Reworking a minibinder against the copper chaperone PCu(A)C

The binder covered a stretch of beta strands on PCu(A)C, a copper chaperone from Alphaproteobacteria. That surface was rich in methionines and aromatic rings, with two arginines among them and loops around it. The 83-residue binder met it mainly with helix 4, helped by helix 3.

Target sequence: MMRTLALALFTLVSVAACSQPASVEVKDVWTRATIGEAKQAAVFMTLTSPAGDRLVRASTTVAERTDLMTMETKDGQMSMSYVDGIDVPANQTVSLDPSGLHVWLAGVERPLTAGETFPLELTFEKAGDVRVEVHVVAPTASPPHASMGM

Starting binder: MTPKQVMKELFDVLFKVVDNGELDEFLKEIGLSIDELLLEINKEKERQAGKISDPKEREELIMLWTDHLQIFFDKVAKAKANQ

Backbone model:
Amino acid sequence: MMRTLALALFTLVSVAACSQPASVEVKDVWTRATIGEAKQAAVFMTLTSPAGDRLVRASTTVAERTDLMTMETKDGQMSMSYVDGIDVPANQTVSLDPSGLHVWLAGVERPLTAGETFPLELTFEKAGDVRVEVHVVAPTASPPHASMGM
Amino acid sequence: MTPKQVMKELFDVLFKVVDNGELDEFLKEIGLSIDELLLEINKEKERQAGKISDPKEREELIMLWTDHLQIFFDKVAKAKANQ
Repeated sequence: MMRTLALALFTLVSVAACSQPASVEVKDVWTRATIGEAKQAAVFMTLTSPAGDRLVRASTTVAERTDLMTMETKDGQMSMSYVDGIDVPANQTVSLDPSGLHVWLAGVERPLTAGETFPLELTFEKAGDVRVEVHVVAPTASPPHASMGM
Repeated sequence: MTPKQVMKELFDVLFKVVDNGELDEFLKEIGLSIDELLLEINKEKERQAGKISDPKEREELIMLWTDHLQIFFDKVAKAKANQ
């Protein structure tokens, strides 16, 4: 009976070893302090996923609504669109920045002040929920390394 | 001019000024600090958004304007880092 139980335990471990656990690395999560009475903000970050993943949702208590969006330039004109997800291809770095993909915060309930942090929950298809800290920087300060990957 | 045209012309000037390394000279010529300029840009955003009666169209202008402003911030930060 104890040998049979030990074999079943080893078998379960062997089956689990056939699948890679989903993981995502989220780095350099930042936004700029709000200007005047502005109630909107954009959040930027760097994403990597060894197995590949997809960011499908973001939320924070700082904002009434959070959206995933992209900015495009066509014929010298910038336009925006909402996206239902941000693909993070396997072993590729995806940078969220103002000229492309980013997280949009609408209905920001209070001014965002340089030096503060606030939590942001990111939901990935495979990795699930990942909580990160958003760092608020001064408007003209040099941002974290995320902007250098543009 | 439409609100989007105003936005485009404003940021075309601001991007050129920063890209050419002329921001400090520009600020001196208009008599504003960078912080005062940012407040004026935000005030103009509100003025132009206020001309748009459709709430969806107004939000789209605000989003475009905010993204242009973020690009301006990035350019300014990069220019300061190179000093």

All structures and outcomes here were computed, with each design judged at its predicted interface, and nothing was measured. Each variant was compared with the parent sequence, meaning the best design up to that point. Replacements were always in the binder, and the residues they touched were the target's.

1. The first variant changed asparagine 42 to glutamate in helix 3, and methionine 63 to glutamine and glutamine 70 to asparagine in helix 4. Asn42 had touched target Ile35, Met63 had sat among Met69, Met80, Tyr82 and Trp104, and Gln70 had met Phe44 and Pro98. Here's my read on the prediction: probably a gain in affinity. Glu42 added target Ala38, Asn70 kept both partners, and Gln63 hydrogen bonded to Tyr82. An amide plausibly suited that hydroxyl, though no replacement was tested alone. All three were carried forward.

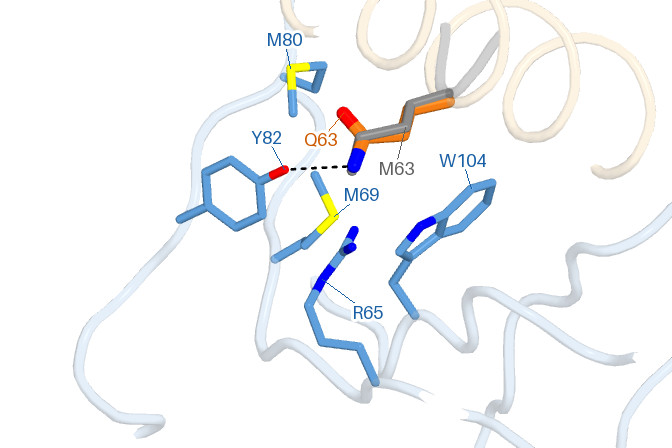
Methionine 63 to glutamine, with the old side chain gray, the new one orange, and target Met69, Met80, Tyr82 and Trp104 blue. Dashes in these pictures mark polar contacts in a single prediction; only those that persist from model to model count as bonds in the text.

2. Next came leucine 39 to phenylalanine in helix 3 and leucine 69 to phenylalanine in helix 4. Both leucines had grazed target Ile35, and Leu39 also Gly36. A note on this pair: it greatly weakened predicted affinity. The binder could not be placed reliably on the target, leaving no contacts to interpret. The rings may have crowded the binder's own helices.

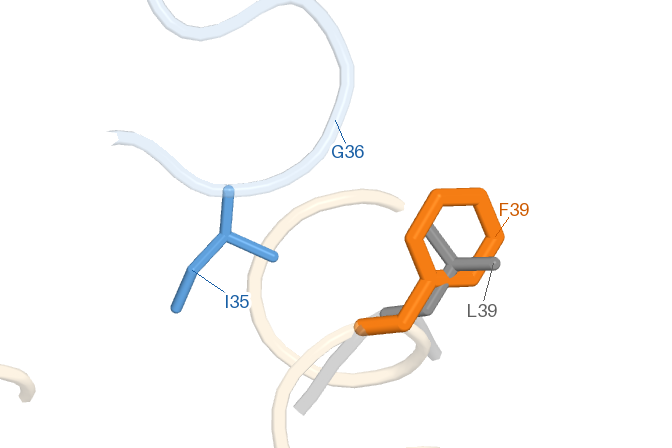
Leucine 39 to phenylalanine near target Ile35 and Gly36, with the variant overlaid on the parent's pose.

3. This variant combined leucine 39 to phenylalanine, isoleucine 62 to valine and leucine 64 to phenylalanine. Leu39 had skimmed target Ile35 and Gly36, Ile62 had rested against Gln40 and Trp104, and Leu64 against Ser79 and Met80. Per the model, the set probably lowered affinity sharply. Val62 lost Trp104, Phe64 lost Ser79, and binder Lys45 lost its hydrogen bond to target Gln40. Contacts changed along both helices, suggesting that the binder sat differently.

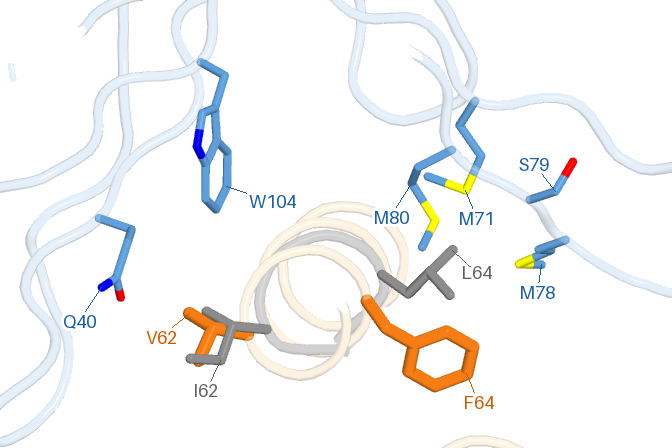
Leucine 64 to phenylalanine and isoleucine 62 to valine, with target Gln40, Ser79, Met80 and Trp104.

4. Leucine 64 to phenylalanine was paired with asparagine 70 to lysine. Leu64 had touched target Ser79 and Met80, and Asn70 had touched Phe44 and Pro98. Set against the parent sequence, the variant's predicted binding was far inferior. No dependable bound arrangement emerged. Lysine may have been repelled by nearby target Arg32, but Phe64 was also suspect.

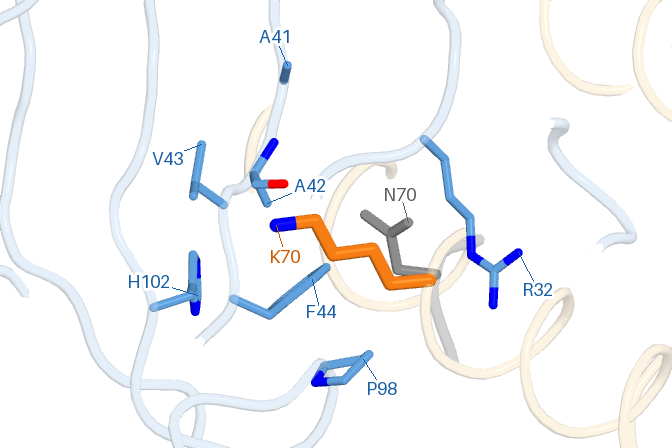
Asparagine 70 to lysine near target Arg32, Phe44 and Pro98, with the variant overlaid on the parent's pose.

5. The replacements were leucine 38 to tyrosine, lysine 45 to arginine and isoleucine 71 to valine. Leu38 had contacted target Ile35, Lys45 had hydrogen bonded to Gln40, and Ile71 had met Met78, Pro98 and Ser99. The computed verdict was essentially unchanged binding. Tyr38 added Pro139 and Thr140, Arg45 lost the hydrogen bond, and Val71 kept only Met78. Gains and losses may have cancelled, and the parent stayed.

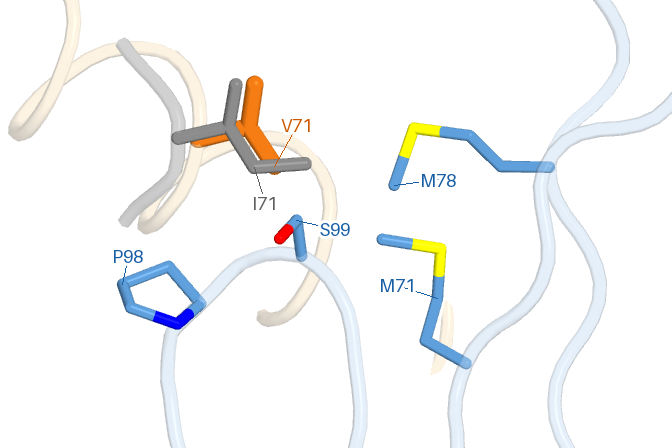
Isoleucine 71 to valine, with target Met78, Pro98 and Ser99.

6. Helix 4 received histidine 68 to phenylalanine and phenylalanine 73 to leucine. His68 had leaned on target Met78, and Phe73 on Arg32, Ile35 and Pro139. Against the target, this form was predicted to perform better than the parent sequence. Phe68 reached both Met71 and Met78, whose flexible sulfur-bearing chains generally suit aromatic rings. Leu73 gave up Ile35, while binder Asn70 gained a backbone hydrogen bond with target Arg32 and binder Ile34 reached target Thr140. Either replacement could have improved the seating, and both joined the parent sequence.

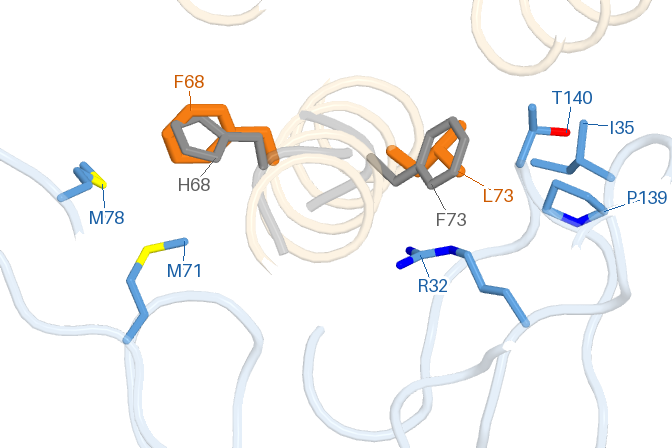
Histidine 68 to phenylalanine and phenylalanine 73 to leucine, with target Arg32, Met71, Met78 and Pro139.

7. Glutamate 42 to lysine came with isoleucine 62 to threonine. Glu42 had touched target Ile35 and Ala38, and Ile62 had touched Gln40 and Trp104. My read on the prediction: probably a large loss in affinity. Lys42 added Gly36 and Glu37 and Thr62 kept its partners, but binder Leu64 lost target Met78 and Ser79. Polar threonine may have suited Trp104 poorly, though the contacts did not explain so large a drop.

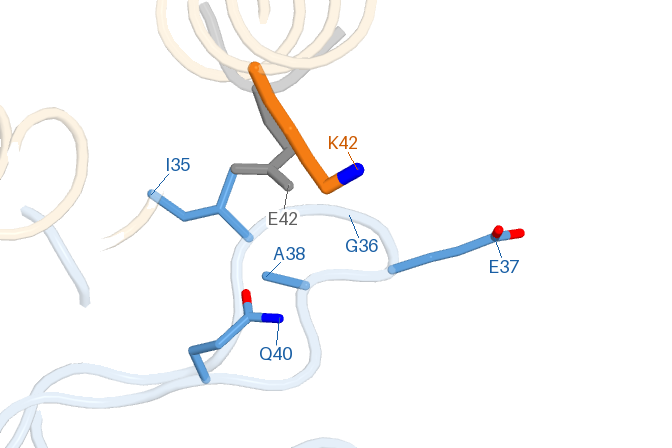
Glutamate 42 to lysine beside target Ile35, Gly36, Glu37 and Ala38.

8. This variant changed glutamine 63 to phenylalanine, asparagine 70 to leucine and leucine 73 to tryptophan. Gln63 had hydrogen bonded to target Tyr82 and Asn70 to Arg32, while Leu73 had touched Arg32 and Pro139. A note on the trio: modelled affinity weakened greatly. Phe63 spread onto target Thr70, Met71 and His102, but positions 63 and 70 lost their hydrogen bonds. Trp73 found no new partners, so its bulk may have been hard to accommodate.

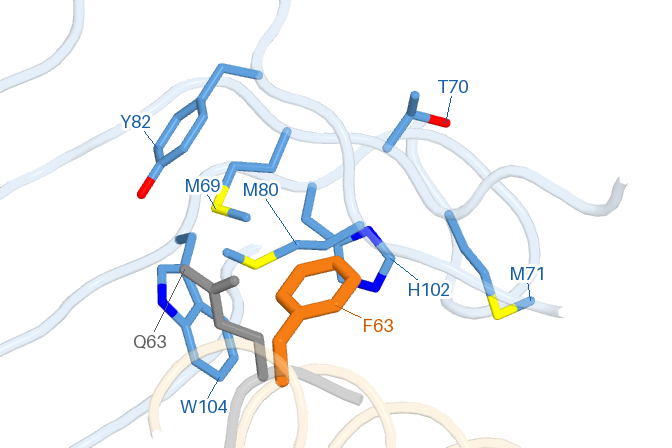
Glutamine 63 to phenylalanine among target Met69, Met71, Tyr82, His102 and Trp104.

9. Leucine 64 to isoleucine was tried with alanine 81 to glycine. Leu64 had spanned target Met78, Ser79 and Met80, while Ala81 had brushed Ser142. Per the model, these probably did not alter affinity. Ile64 kept only Met80, and Gly81 had no lasting contact. Leucine's wider reach was apparently dispensable.

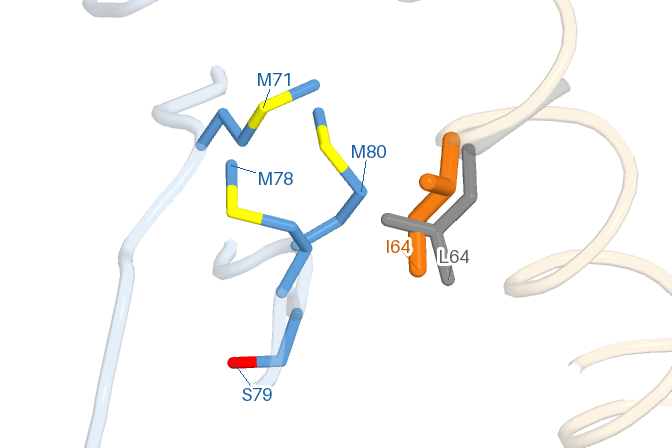
Leucine 64 to isoleucine, with target Met78, Ser79 and Met80.

10. Next were leucine 38 to tyrosine, glutamate 42 to methionine and aspartate 67 to tyrosine. Leu38 and Glu42 had lain against target Ile35, while binder Asp67 had touched Met71 and Met80 and hydrogen bonded to His102. The predicted verdict was much reduced binding. Tyr38 added Pro139, Met42 only grazed Ala38, and Tyr67 traded His102 for Met78, Pro98 and Ser99. Binder Leu64, Phe68 and Asn70 all lost interactions, so the ring at 67 may have displaced its neighbours.

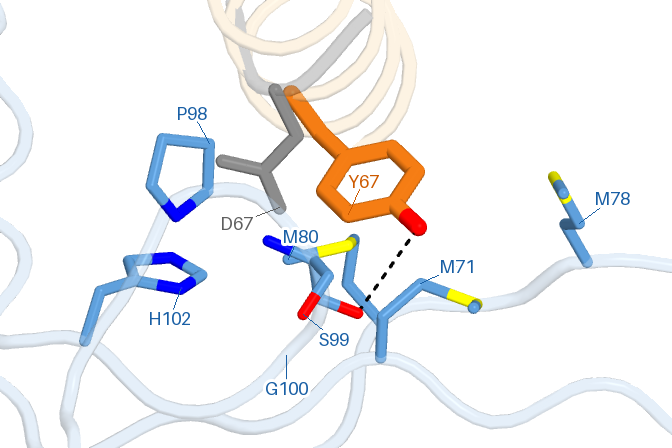
Aspartate 67 to tyrosine among target Met71, Met78, Met80, Pro98 and His102.

11. Leucine 39 to methionine accompanied phenylalanine 68 to methionine. Leu39 had skimmed target Ile35 and Gly36, and Phe68 had bridged Met71 and Met78. Set against the parent sequence, modelled binding was indistinguishable. Met39 settled onto Gly36, while Met68 kept only Met78. A flexible hydrophobic chain seemed adequate at both positions, unless the effects offset each other.

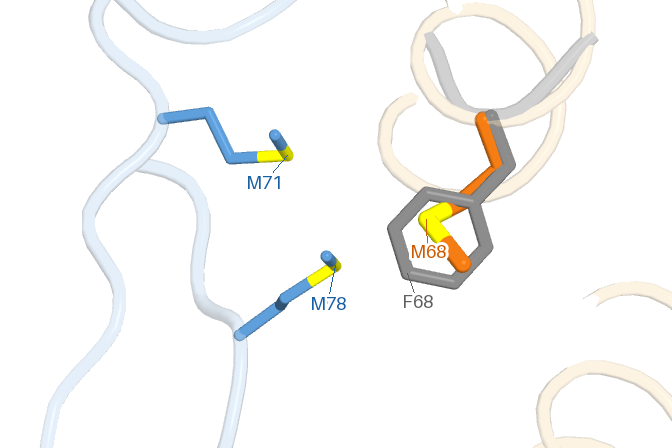
Phenylalanine 68 to methionine, with target Met71 and Met78.

12. This variant carried glutamine 63 to methionine, aspartate 67 to asparagine and lysine 80 to leucine. Gln63 had hydrogen bonded to target Tyr82 and Asp67 to His102, while Lys80 had scarcely reached Thr140. This form was predicted to perform on a par with the parent sequence. Met63 packed against Tyr82, Asn67 bonded to the Pro98 backbone, and Leu80 stayed peripheral. Neither original hydrogen bond appeared essential.

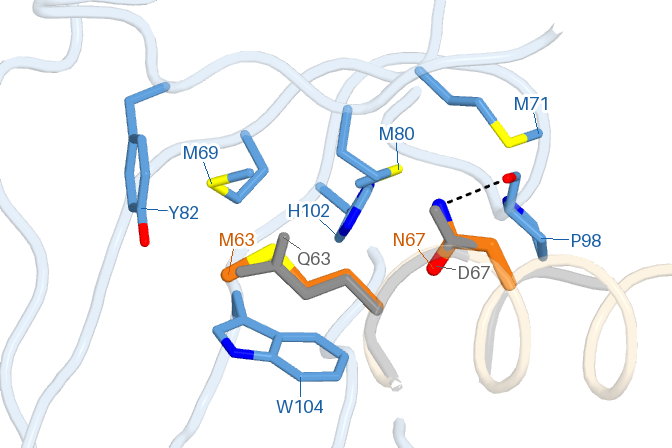
Glutamine 63 to methionine and aspartate 67 to asparagine, with target Met80, Tyr82, Pro98 and His102.

13. Glutamine 63 to methionine and lysine 80 to leucine returned, now with asparagine 70 to leucine. Gln63 had bonded to target Tyr82, Lys80 had grazed Thr140, and Asn70 had bonded to Arg32 beside Phe44 and Pro98. My read on predicted affinity: probably no real difference. Met63 again lay against Tyr82, and Leu70 touched Arg32 and Pro98 but lost Phe44. Nonpolar packing may have made up for the missing hydrogen bonds.

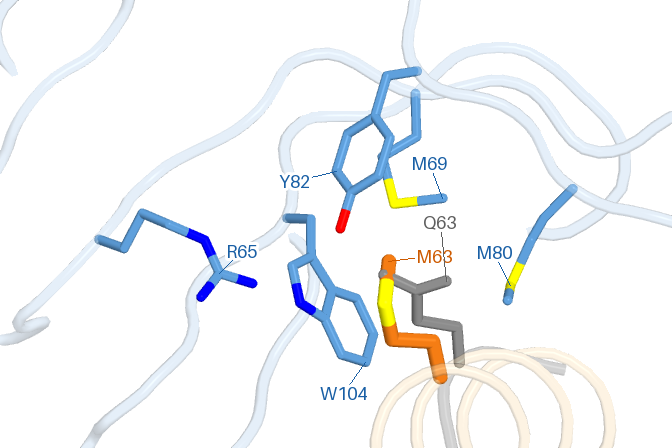
Glutamine 63 to methionine among target Met69, Met80, Tyr82 and Trp104.

14. Glutamate 60 to phenylalanine was combined with asparagine 70 to glutamate. Glu60 had lightly touched target Ser79 and Met80, and Asn70 had hydrogen bonded to Arg32. A note on these two: they weakened predicted affinity. Phe60 rested on Met80 and Glu70 formed a salt bridge with Arg32, but binder Asp74 lost its own bridge to that arginine. The two acids probably competed for one partner.

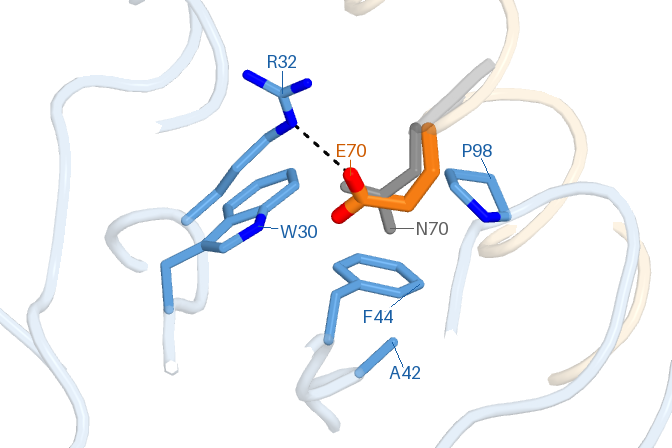
Asparagine 70 to glutamate, with target Arg32, Phe44 and Pro98.

15. The replacements were leucine 64 to tryptophan, aspartate 74 to glutamate and alanine 81 to glutamine. Leu64 had covered target Met78 through Met80, Asp74 had paired with Arg32, and Ala81 had brushed Ser142. Per the model, they probably lowered affinity. Trp64 added Met71 and Gln81 hydrogen bonded to Ser142, but Glu74 lay against Pro98 without the salt bridge. The longer acid may have missed the required geometry, or the tryptophan may have been too bulky.

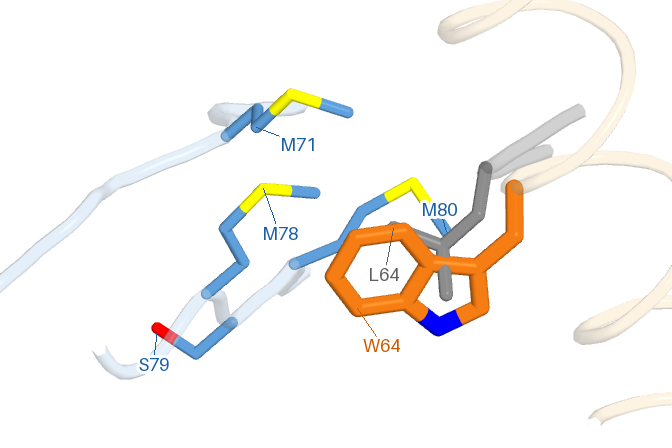
Leucine 64 to tryptophan, with target Met71, Met78, Ser79 and Met80.

16. Aspartate 67 to asparagine was paired with asparagine 70 to leucine. The old residues had hydrogen bonded to target His102 and Arg32, respectively. Compared with the parent sequence, computed binding was about the same. Asn67 bonded to both His102 and the Pro98 backbone, and Leu70 rested against Arg32 and Pro98. Position 67 apparently did not need a negative charge.

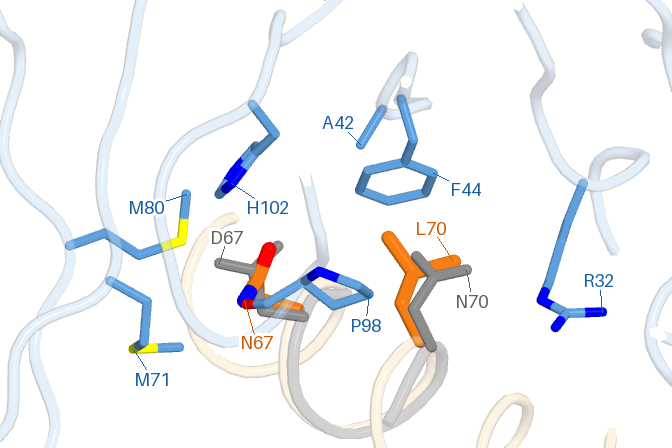
Aspartate 67 to asparagine and asparagine 70 to leucine, with target Arg32, Pro98 and His102.

17. This variant changed glutamine 5 to glutamate, leucine 64 to methionine and aspartate 67 to isoleucine. Gln5, in helix 1, had made no consistent contact, Leu64 had covered target Met78 through Met80, and Asp67 had bonded to His102. The modelled verdict was unchanged binding. Glu5 remained uninvolved, Met64 kept leucine's partners, and Ile67 packed against Met71, Met80 and His102. The surrounding methionines plausibly made a compact hydrophobic residue acceptable.

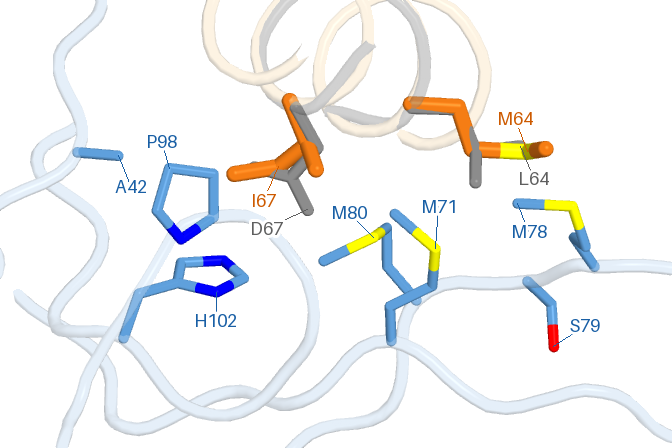
Aspartate 67 to isoleucine and leucine 64 to methionine, with target Met71, Met78, Met80 and His102.

18. Isoleucine 62 to methionine came with aspartate 67 to valine. Ile62 had contacted target Gln40 and Trp104, and Asp67 had met Met71, Met80 and His102. This form was expected to bind on a par with the parent sequence. Met62 only grazed its partners, and Val67 kept the methionines without His102. Size seemed to matter more than polarity at 67.

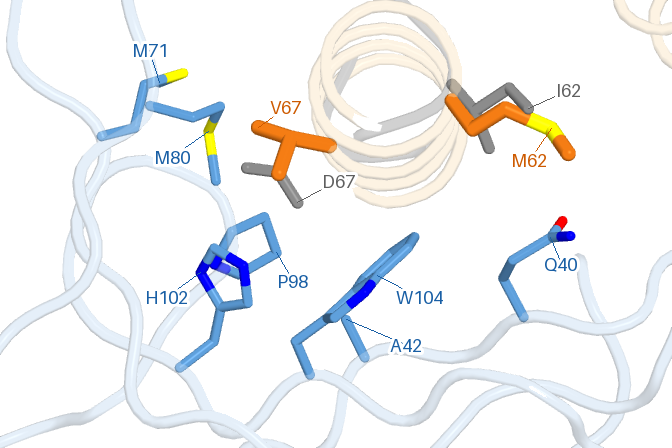
Aspartate 67 to valine and isoleucine 62 to methionine, with target Gln40, Met71, Met80 and Trp104.

19. Glutamate 42 to tyrosine was combined with glutamine 63 to phenylalanine. Glu42 had touched target Ile35 and Ala38, and Gln63 had bonded to Tyr82. My read on modelled affinity: probably no real difference. Tyr42 hydrogen bonded to the Glu37 backbone and Phe63 packed more widely. However, binder Leu64 and Asp67 lost target Met80, and binder Glu59 neared the target's own like-charged Asp67, possibly offsetting the gains. With Phe63 tolerated here and Leu70 earlier, Trp73 became the likeliest suspect in variant 8, though it was never isolated.

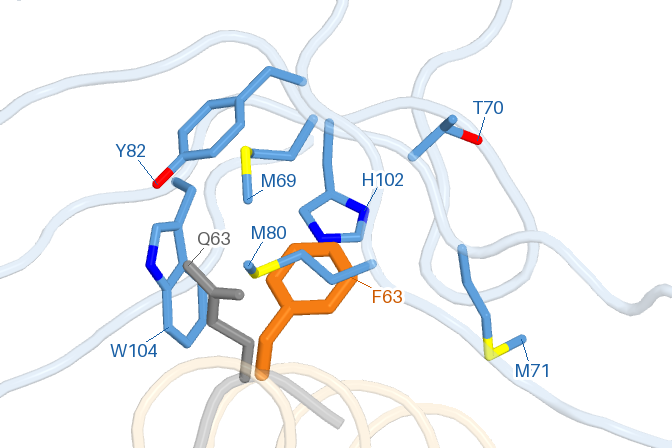
Glutamine 63 to phenylalanine, with target Met69, Met71, Met80, His102 and Trp104.

The best design overall was variant 6, predicted to bind far better than the start. It carried asparagine 42 to glutamate, methionine 63 to glutamine, histidine 68 to phenylalanine, glutamine 70 to asparagine and phenylalanine 73 to leucine.

Final binder: MTPKQVMKELFDVLFKVVDNGELDEFLKEIGLSIDELLLEIEKEKERQAGKISDPKEREELIQLWTDFLNIFLDKVAKAKANQ

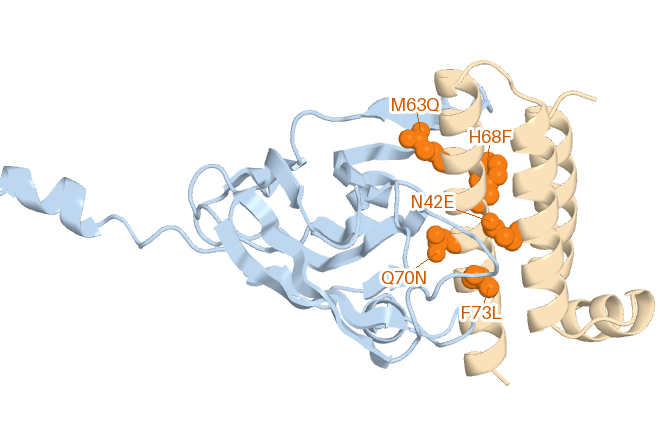
The whole final complex, with the target pale blue, the binder pale orange, and side chains that differ from the start as orange spheres.

The predictions favored a helix 4 that fitted the target's methionines without crowding them. On the binder, that meant glutamine or methionine at 63 beside target Tyr82 and Trp104, a medium hydrophobic chain at 64, a compact polar or nonpolar residue at 67, and phenylalanine or methionine at 68. Around target Arg32, they favored asparagine or leucine at 70, leucine at 73 and aspartate at 74. Binder Glu59 paired with target Arg65 and binder Thr66 touched target Trp104, but neither was varied. From helix 3, Leu38 and Glu42 covered the target's Ile35 loop.

The predictions disfavored variants with aromatic rings at binder positions 39, 64 or 67, tryptophan at 73, either charge at 70, a longer acid at 74, or lysine at 42 together with threonine at 62. Each warning came from combined replacements, so the blame remained an inference. Touching more of the target often brought no predicted benefit when neighbouring residues lost their own contacts.